Interviewer: The target is EthD, an ethyl tert-butyl ether degradation protein from Chitinophagaceae, and the binder is a 64-residue minibinder.

Target sequence: MYKVTVLYEHPTDPDAFEKHFKEHHLPLAQAMARMSRIEITRFETSADGGKPAYYRMAEIFFTSKQVMEETMGSPEGQATINDLHNLTTTGVKILLGNVE

Starting design: MNLEEFSNAELVMMFMEAISHLIDLQKMAQNEPSEEGKKELEKQIKEVKAFIESIMKVLKARNQ

This is the structural model for those sequences.
């Protein structure tokens, strides 16, 4: 199992982020037929009780690294990746790895 | 740079990095107080957008 993790930094306008995420970004991501599943997290707090370092996380699962590469390079994958700059202007981190 | 020399796997990685970089530049432009600095950042944003479009064109052509 292989995973792409997208960590979203805190948006300037959380309501605008949520609207675009639900109405535009998630539908694009769901069109990636070869992804195994997607998990969406909204961070509530950090362990010290303070503001979490990130606002939200998306975790996109694939059966292998090769399936990830082919899926992300497809028209649907390209549209999803490209939409990130429409979704937010406050930063993302994109991390790739094996699920052990 | 000749993007056709890169594999699809390499182009996908370059694409994700370029998008992350574009968002960072947009953030910097929002926070830039000077008009000259803002114009320079907007130039860099345009260049990165063009690079992203070039990657997408190569990937699209190879998917045909």
């Amino acid at each position: 199992m292989y995973k792409v993790t997208v960590l979203y930094e805190h948006p300037t306008d959380p309501d605008a982020f949520e609207k675009h995420f639900k109405e535009h970004h998630l539908p694009l991501a769901q069109a990636m037929a070869r992804m195994s599943r997607i998990e969406i997290t909204r961070f509530e707090t950090s362990a010290d009780g303070g503001k979490p370092a990130y606002y939200r996380m998306a975790e996109i699962f694939f059966t292998s690294k090769q399936v990830m590469e082919e899926t992300m390079g497809s028209p649907e994958g390209q549209a999803t990746i490209n939409d990130l700059h429409n979704l937010t202007t406050t930063g993302v981190k994109i991390l790739l790895g094996n699920v052990e | 740079m000749n993007l056709e020399e890169f594999s699809n796997a390499e182009l996908v990685m370059m694409f994700m990095e370029a998008i992350s970089h574009l968002i960072d530049l947009q953030k910097m432009a929002q926070n830039e107080p000077s008009e000259e600095g803002k114009k320079e950042l907007e130039k860099q944003i345009k260049e990165v957008k063009a690079f992203i479009e070039s990657i997408m064109k190569v990937l699209k052509a190879r998917n045909q």

How does the design sit?

Designer: Every structure and outcome here is computed, with nothing measured in a lab. The binder's first helix makes most of the contacts. Its Ala9, Val12 and Met13 meet the target's Glu69, Met72 and Leu96, respectively. Its Phe15, Met16 and Ile19 gather around the target's Ile81, while its Ile23 rests against the stretch from Leu84 to Val92. From the binder's second helix, Met56 and Leu59 reach the target's Gln78.

Interviewer: The first round makes four substitutions in the binder: Leu22Tyr, Gln26Met, Gln30Ser and Leu59Met. What is the net effect on binding?

Designer: Essentially none is predicted, so the starting design remains the running best. Tyr22, Met26 and Met59 keep their predecessors' target partners, His85, Thr89 and Gln78. The shorter Ser30 loses the hydrogen bond to the target's Thr89. These positions seem tolerant, though gains and losses could be cancelling.

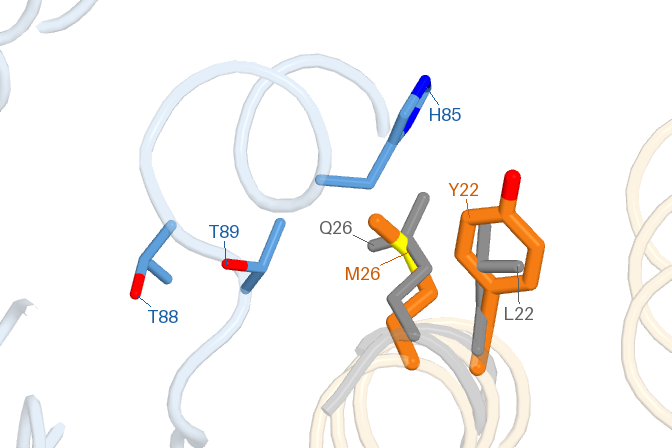
Gln26Met and Leu22Tyr beside the target's His85, Thr88 and Thr89, with old side chains gray, new ones orange and target residues blue. These views use one predicted model apiece and draw its polar contacts as dashes; only those that persist from model to model count as bonds in the text.

Interviewer: Does binding rise after Leu59Tyr?

Designer: No, it is predicted to fall. Leucine lies against the target's Gln78, whereas tyrosine meets Gly73 instead, and the binder's Met56 loses touch with the target's Asn82. The ring may be too bulky to sit where leucine does.

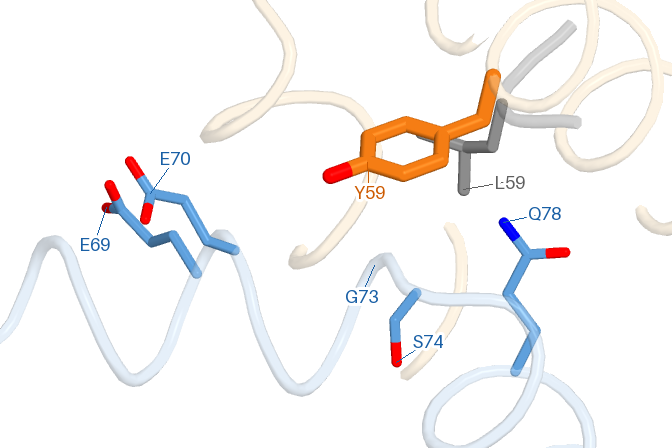
Leu59Tyr with the target's Glu69, Glu70, Gly73, Ser74 and Gln78.

Interviewer: Is Ala9Val an improvement or a regression?

Designer: A large predicted regression. Valine touches the target's Glu69 just as alanine does. Farther along, the binder's Lys27 gains a hydrogen bond to the target's Thr90 backbone, while its Gln30 loses the one to Thr89. A branched side chain might nudge the helix, but the contacts don't explain so large a drop.

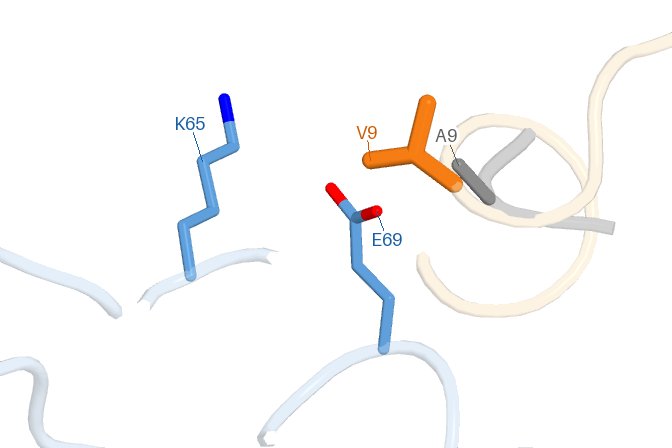
Ala9Val near the target's Lys65 and Glu69.

Interviewer: How would you classify binding with Ala9Arg?

Designer: Decreased, in the prediction. Arginine adds a salt bridge to the target's Glu69 but also brings its positive charge near the target's Lys65. Repulsion may contribute, although uncharged valine fares badly too, so limited room could be the shared problem.

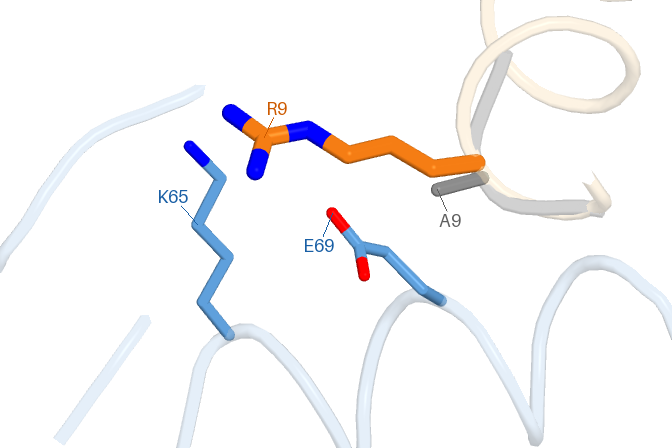
Ala9Arg near the target's Lys65 and Glu69.

Interviewer: True or false: Ala9Gly, Phe15Leu, Ile19His and Gln30Asn together would outperform the running best.

Designer: False, the variant is expected to underperform. Gly9 hardly reaches the target's Glu69. Leu15 keeps the target's Ile81 but gives up Gln78 and Asn82, His19 loses Leu84, and Asn30 drops the hydrogen bond to Thr89. The interface thins in several places, so no single substitution can take the blame.

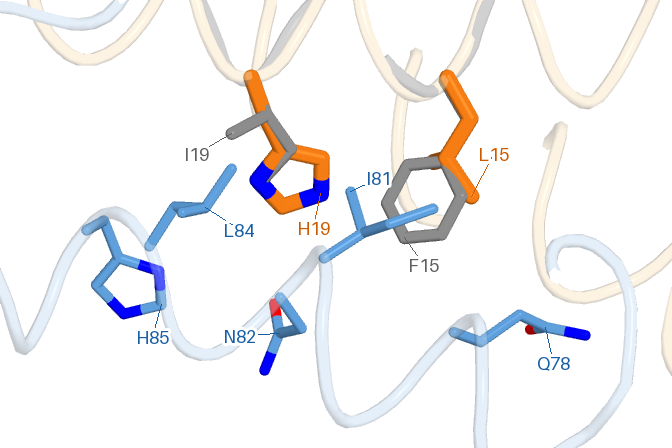
Ile19His and Phe15Leu with the target's Gln78, Ile81, Asn82, Leu84 and His85.

Interviewer: What's the verdict on Ser20Val?

Designer: Favourable: predicted binding improves, and this becomes the running best. Serine hydrogen-bonds to the backbone of the target's Val92. Valine gives that up and nestles against the target's Ile94. These strand residues are hydrophobic, so covering them is probably worth more than a hydrogen bond that water could also supply.

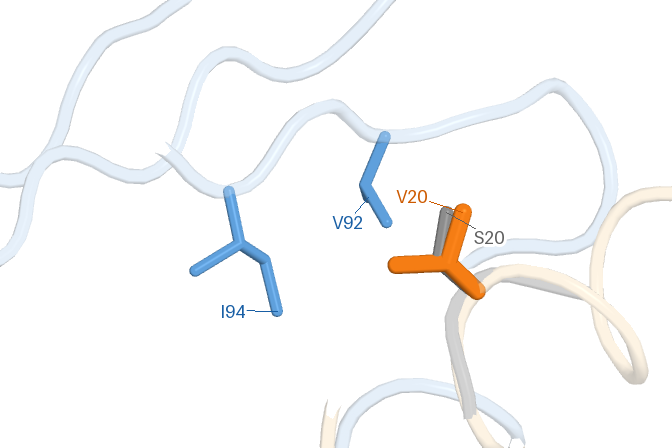
Ser20Val beside the target's Val92 and Ile94.

Interviewer: With Val20 carried forward, what is the net effect of Asp24Glu?

Designer: No real change in predicted binding, so Asp24 stays. Aspartate only grazes the target's Gly91, and glutamate finds no lasting partner. The binder's Lys27 loses its salt bridge to the target's Glu9, and its Gln30 loses the bond to Thr89, which suggests neither link is decisive.

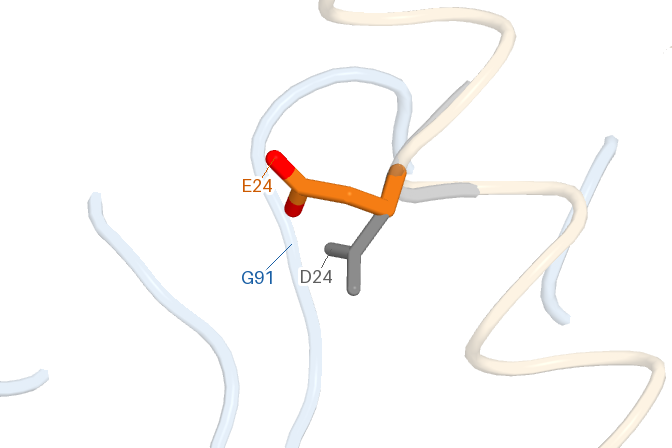
Asp24Glu near the target's Gly91.

Interviewer: Does binding rise after Val12Ala, Val20Ala, Ile23Val and Leu59Ile?

Designer: No, it is predicted to fall sharply. In the running best, these positions cover the target's Met72, Ile94, the Leu84 to Val92 stretch and Gln78. The variant cannot be placed reliably, so there are no new contacts to read. Trimming three hydrophobic side chains at once may remove too much surface.

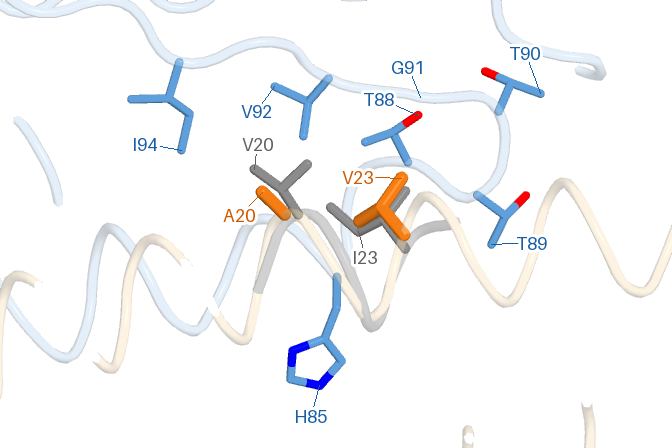
Ile23Val and Val20Ala with the target's His85, Thr88 to Val92, and Ile94.

Interviewer: Is Ile19Ala an improvement or a regression?

Designer: Neither; it is predicted to perform on par, and the running best stands. Isoleucine presses on the target's Ile81, Asn82 and Leu84, while alanine just brushes Ile81 and Leu84. Meanwhile the binder's Val20 picks up the target's Val92, perhaps compensating. A well-connected side chain can evidently be dispensable.

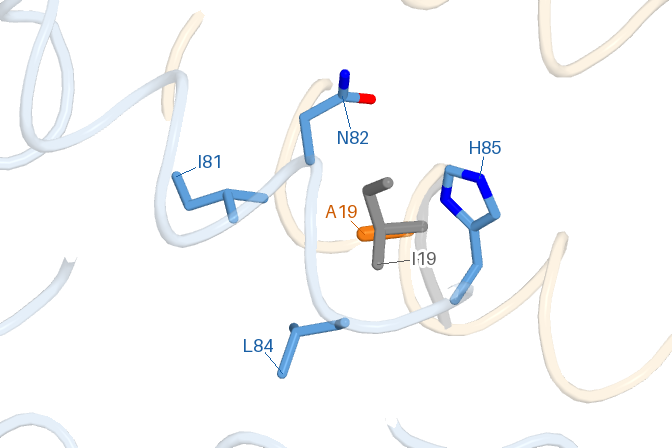
Ile19Ala with the target's Ile81, Asn82, Leu84 and His85.

Interviewer: How would you classify Phe15Ala, Leu22His, Gln26Thr and Gln30Met together?

Designer: Predicted binding is greatly decreased. Phenylalanine spans the target's Gln78, Ile81 and Asn82, whereas alanine scarcely reaches Ile81. His22 still meets the target's His85, Thr26 loses Thr89, and Met30 swaps a hydrogen bond with Thr89 for simple packing. I suspect the missing ring, though it isn't tested alone.

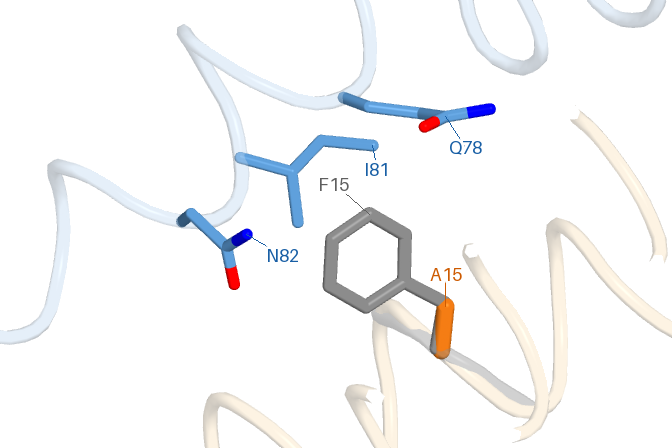
Phe15Ala with the target's Gln78, Ile81 and Asn82.

Interviewer: True or false: Lys49Glu would outperform the running best.

Designer: False, the two are predicted to tie, so Lys49 stays. Lysine only skims the target's His85, and glutamate makes no stable contact. Reversing a charge at the fringe apparently matters little.

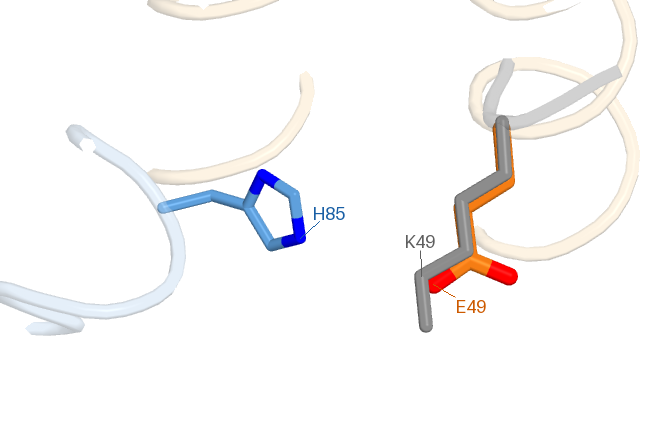
Lys49Glu near the target's His85.

Interviewer: What's the verdict on Phe15Leu, Gln30Met, Leu59His and Asn63Lys?

Designer: Unfavourable, with weaker predicted binding. Leu15 keeps the target's Gln78 and Ile81 but misses Asn82. Met30 touches the target's Thr89 without hydrogen-bonding, and Lys63 loses asparagine's faint contacts. His59 keeps the target's Gln78 and adds a hydrogen bond to the Gly73 backbone, yet the set still loses. Every variant replacing Phe15 has fallen behind, though always with other changes alongside.

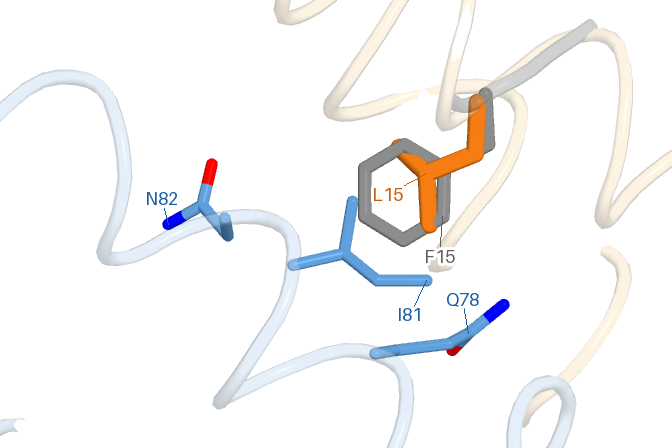
Phe15Leu with the target's Gln78, Ile81 and Asn82.

Interviewer: What is the net effect of Ile19Ala, Ile23Val, Val48Gly and Val58Thr?

Designer: A net gain in predicted binding, and all four enter the running best. Ala19 again only brushes the target's Ile81 and Leu84, while Val23 keeps all of isoleucine's partners. Positions 48 and 58 have no lasting target contact before or after. The binder's Val20 adds the target's Val92, and its Gln26 gains a hydrogen bond to the His85 backbone. Smaller side chains may let the helix settle closer, but Ile19Ala alone is neutral and the others aren't isolated, so the credit goes to the set.

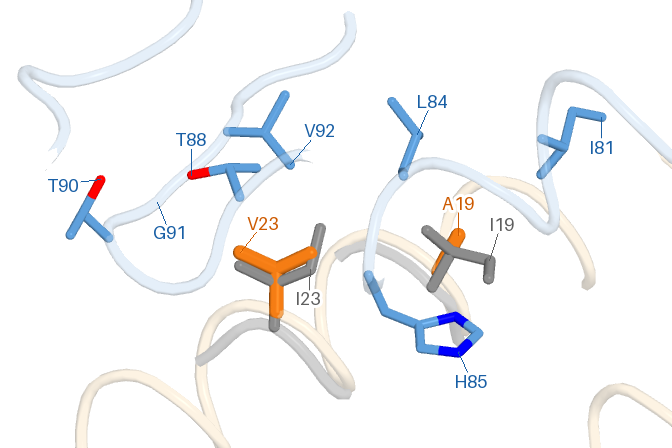
Ile23Val and Ile19Ala with the target's Ile81, Leu84, His85, Thr88 and Thr90 to Val92.

Interviewer: From there, does binding rise after Val12Glu, Ala19Pro, Leu22Met and Glu53Asp?

Designer: No, it drops steeply in the prediction, with no dependable binding position. Beforehand, Val12 and Leu22 rest on the target's Met72 and His85, while Ala19 and Glu53 make only glancing contact. Glutamate puts a charge where a hydrophobic contact was, and proline disrupts a helix's backbone hydrogen bonds. Either could be responsible.

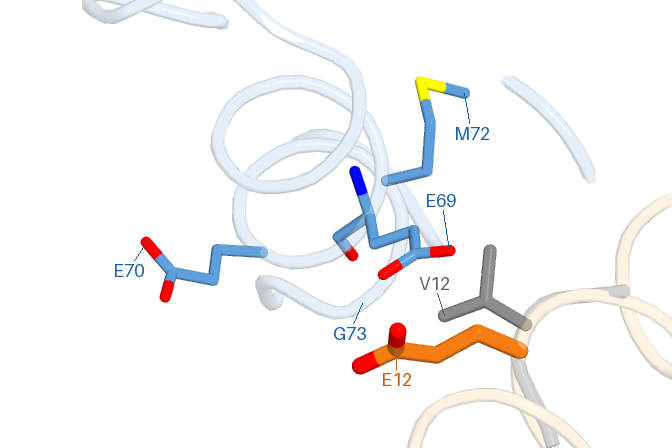
Val12Glu with the target's Glu69, Glu70, Met72 and Gly73.

Interviewer: Is Met16Leu an improvement or a regression?

Designer: Neither; predicted binding is about level, and Met16 stays. Methionine stretches across the target's Ile81, Ile94 and Leu96, while the shorter leucine keeps only Ile81. The contacts don't show why that loss costs so little.

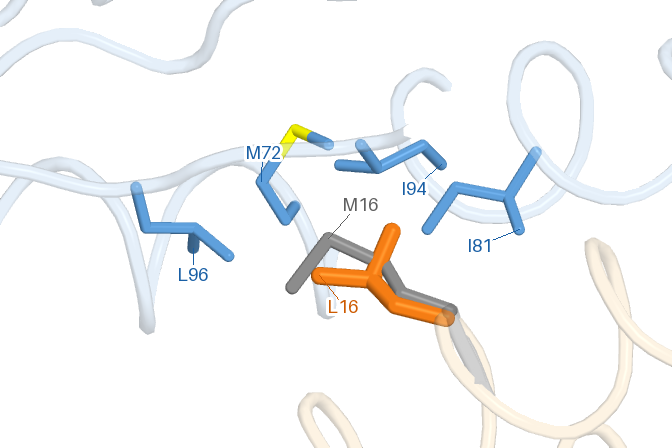
Met16Leu with the target's Met72, Ile81, Ile94 and Leu96.

Interviewer: How would you classify Ala19Val, Val20Ile, Leu22Ser and Val23Asp together?

Designer: Predicted binding is heavily decreased, and the variant's placement is too uncertain to give contacts. In the running best, these positions line the target's surface from Ile81 to Ile94. Aspartate would probably bury a charge in Val23's snug site, and serine would offer the target's His85 less cover. Both are plausible causes, but this round can't separate them from the rest.

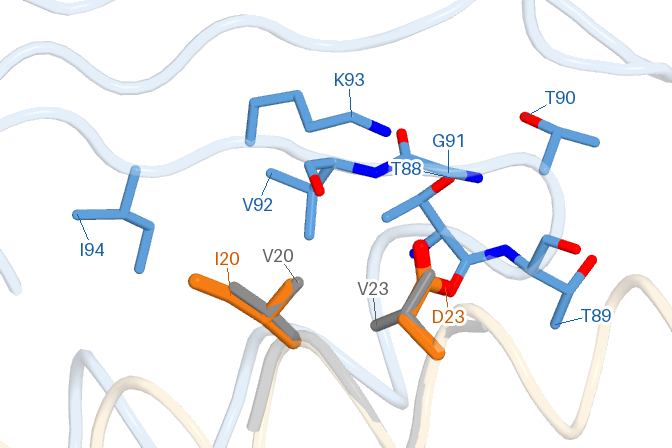
Val23Asp and Val20Ile, overlaid on the running best's pose, with the target's Thr88 to Ile94.

Interviewer: True or false: Asn31Gln would outperform the running best.

Designer: False, a tie is predicted, so Asn31 stays. Neither amide makes steady contact with the target, so the extra length presumably has nothing to act on.

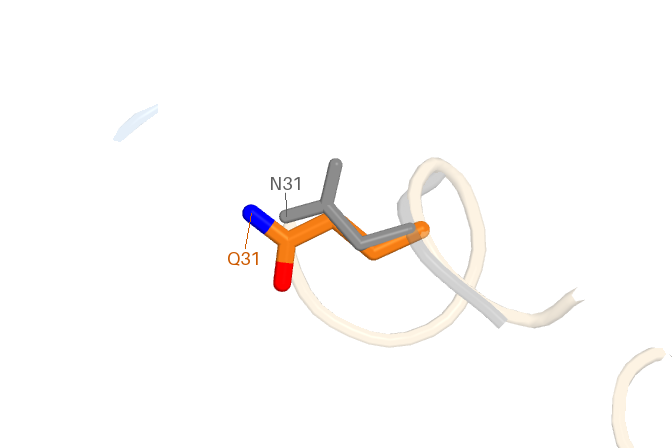
Asn31Gln, with no target residue close enough to draw.

Interviewer: Which design comes out best overall?

Designer: The one carrying Ser20Val together with Ile19Ala, Ile23Val, Val48Gly and Val58Thr. It is predicted to bind far better than the start, with a confidently modelled interface.

Final design: MNLEEFSNAELVMMFMEAAVHLVDLQKMAQNEPSEEGKKELEKQIKEGKAFIESIMKTLKARNQ

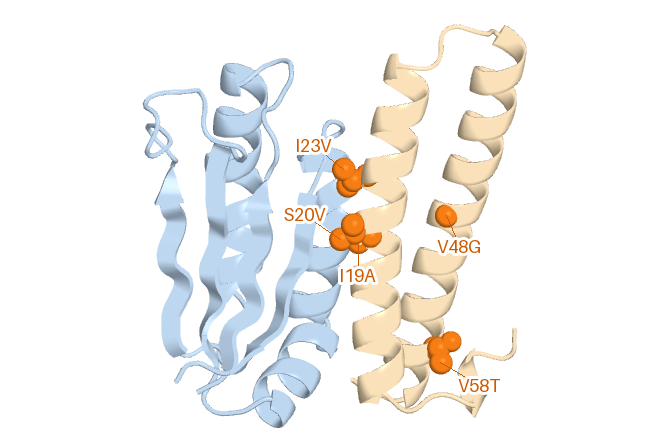
The whole final complex, with the target pale blue, the binder pale orange and side chains that differ from the start as orange spheres.

Interviewer: So what does this target want from a binder?

Designer: The predictions favor a helix with a closely fitting hydrophobic face. The clearest evidence is for valine over serine at binder position 20, against the target's Val92 and Ile94. They also favor alanine at 9 beside the target's Glu69, and leucine over tyrosine at 59 beside Gln78.

Combined substitutions suggest keeping Val12 on the target's Met72, the Phe15 ring across Gln78, Ile81 and Asn82, and a compact hydrophobic residue at 23 against the Leu84 to Val92 stretch. Position 19 can be small, and 16 accepts methionine or leucine. The binder's Gln26, Lys27 and Gln30 add polar contacts that appear negotiable, while the swaps at 24, 31 and 49 make little difference.

The things to avoid are larger side chains at 9 and, more tentatively, charges at 12 or 23, proline within the binding helix, and shrinking Val12 and Val20 together.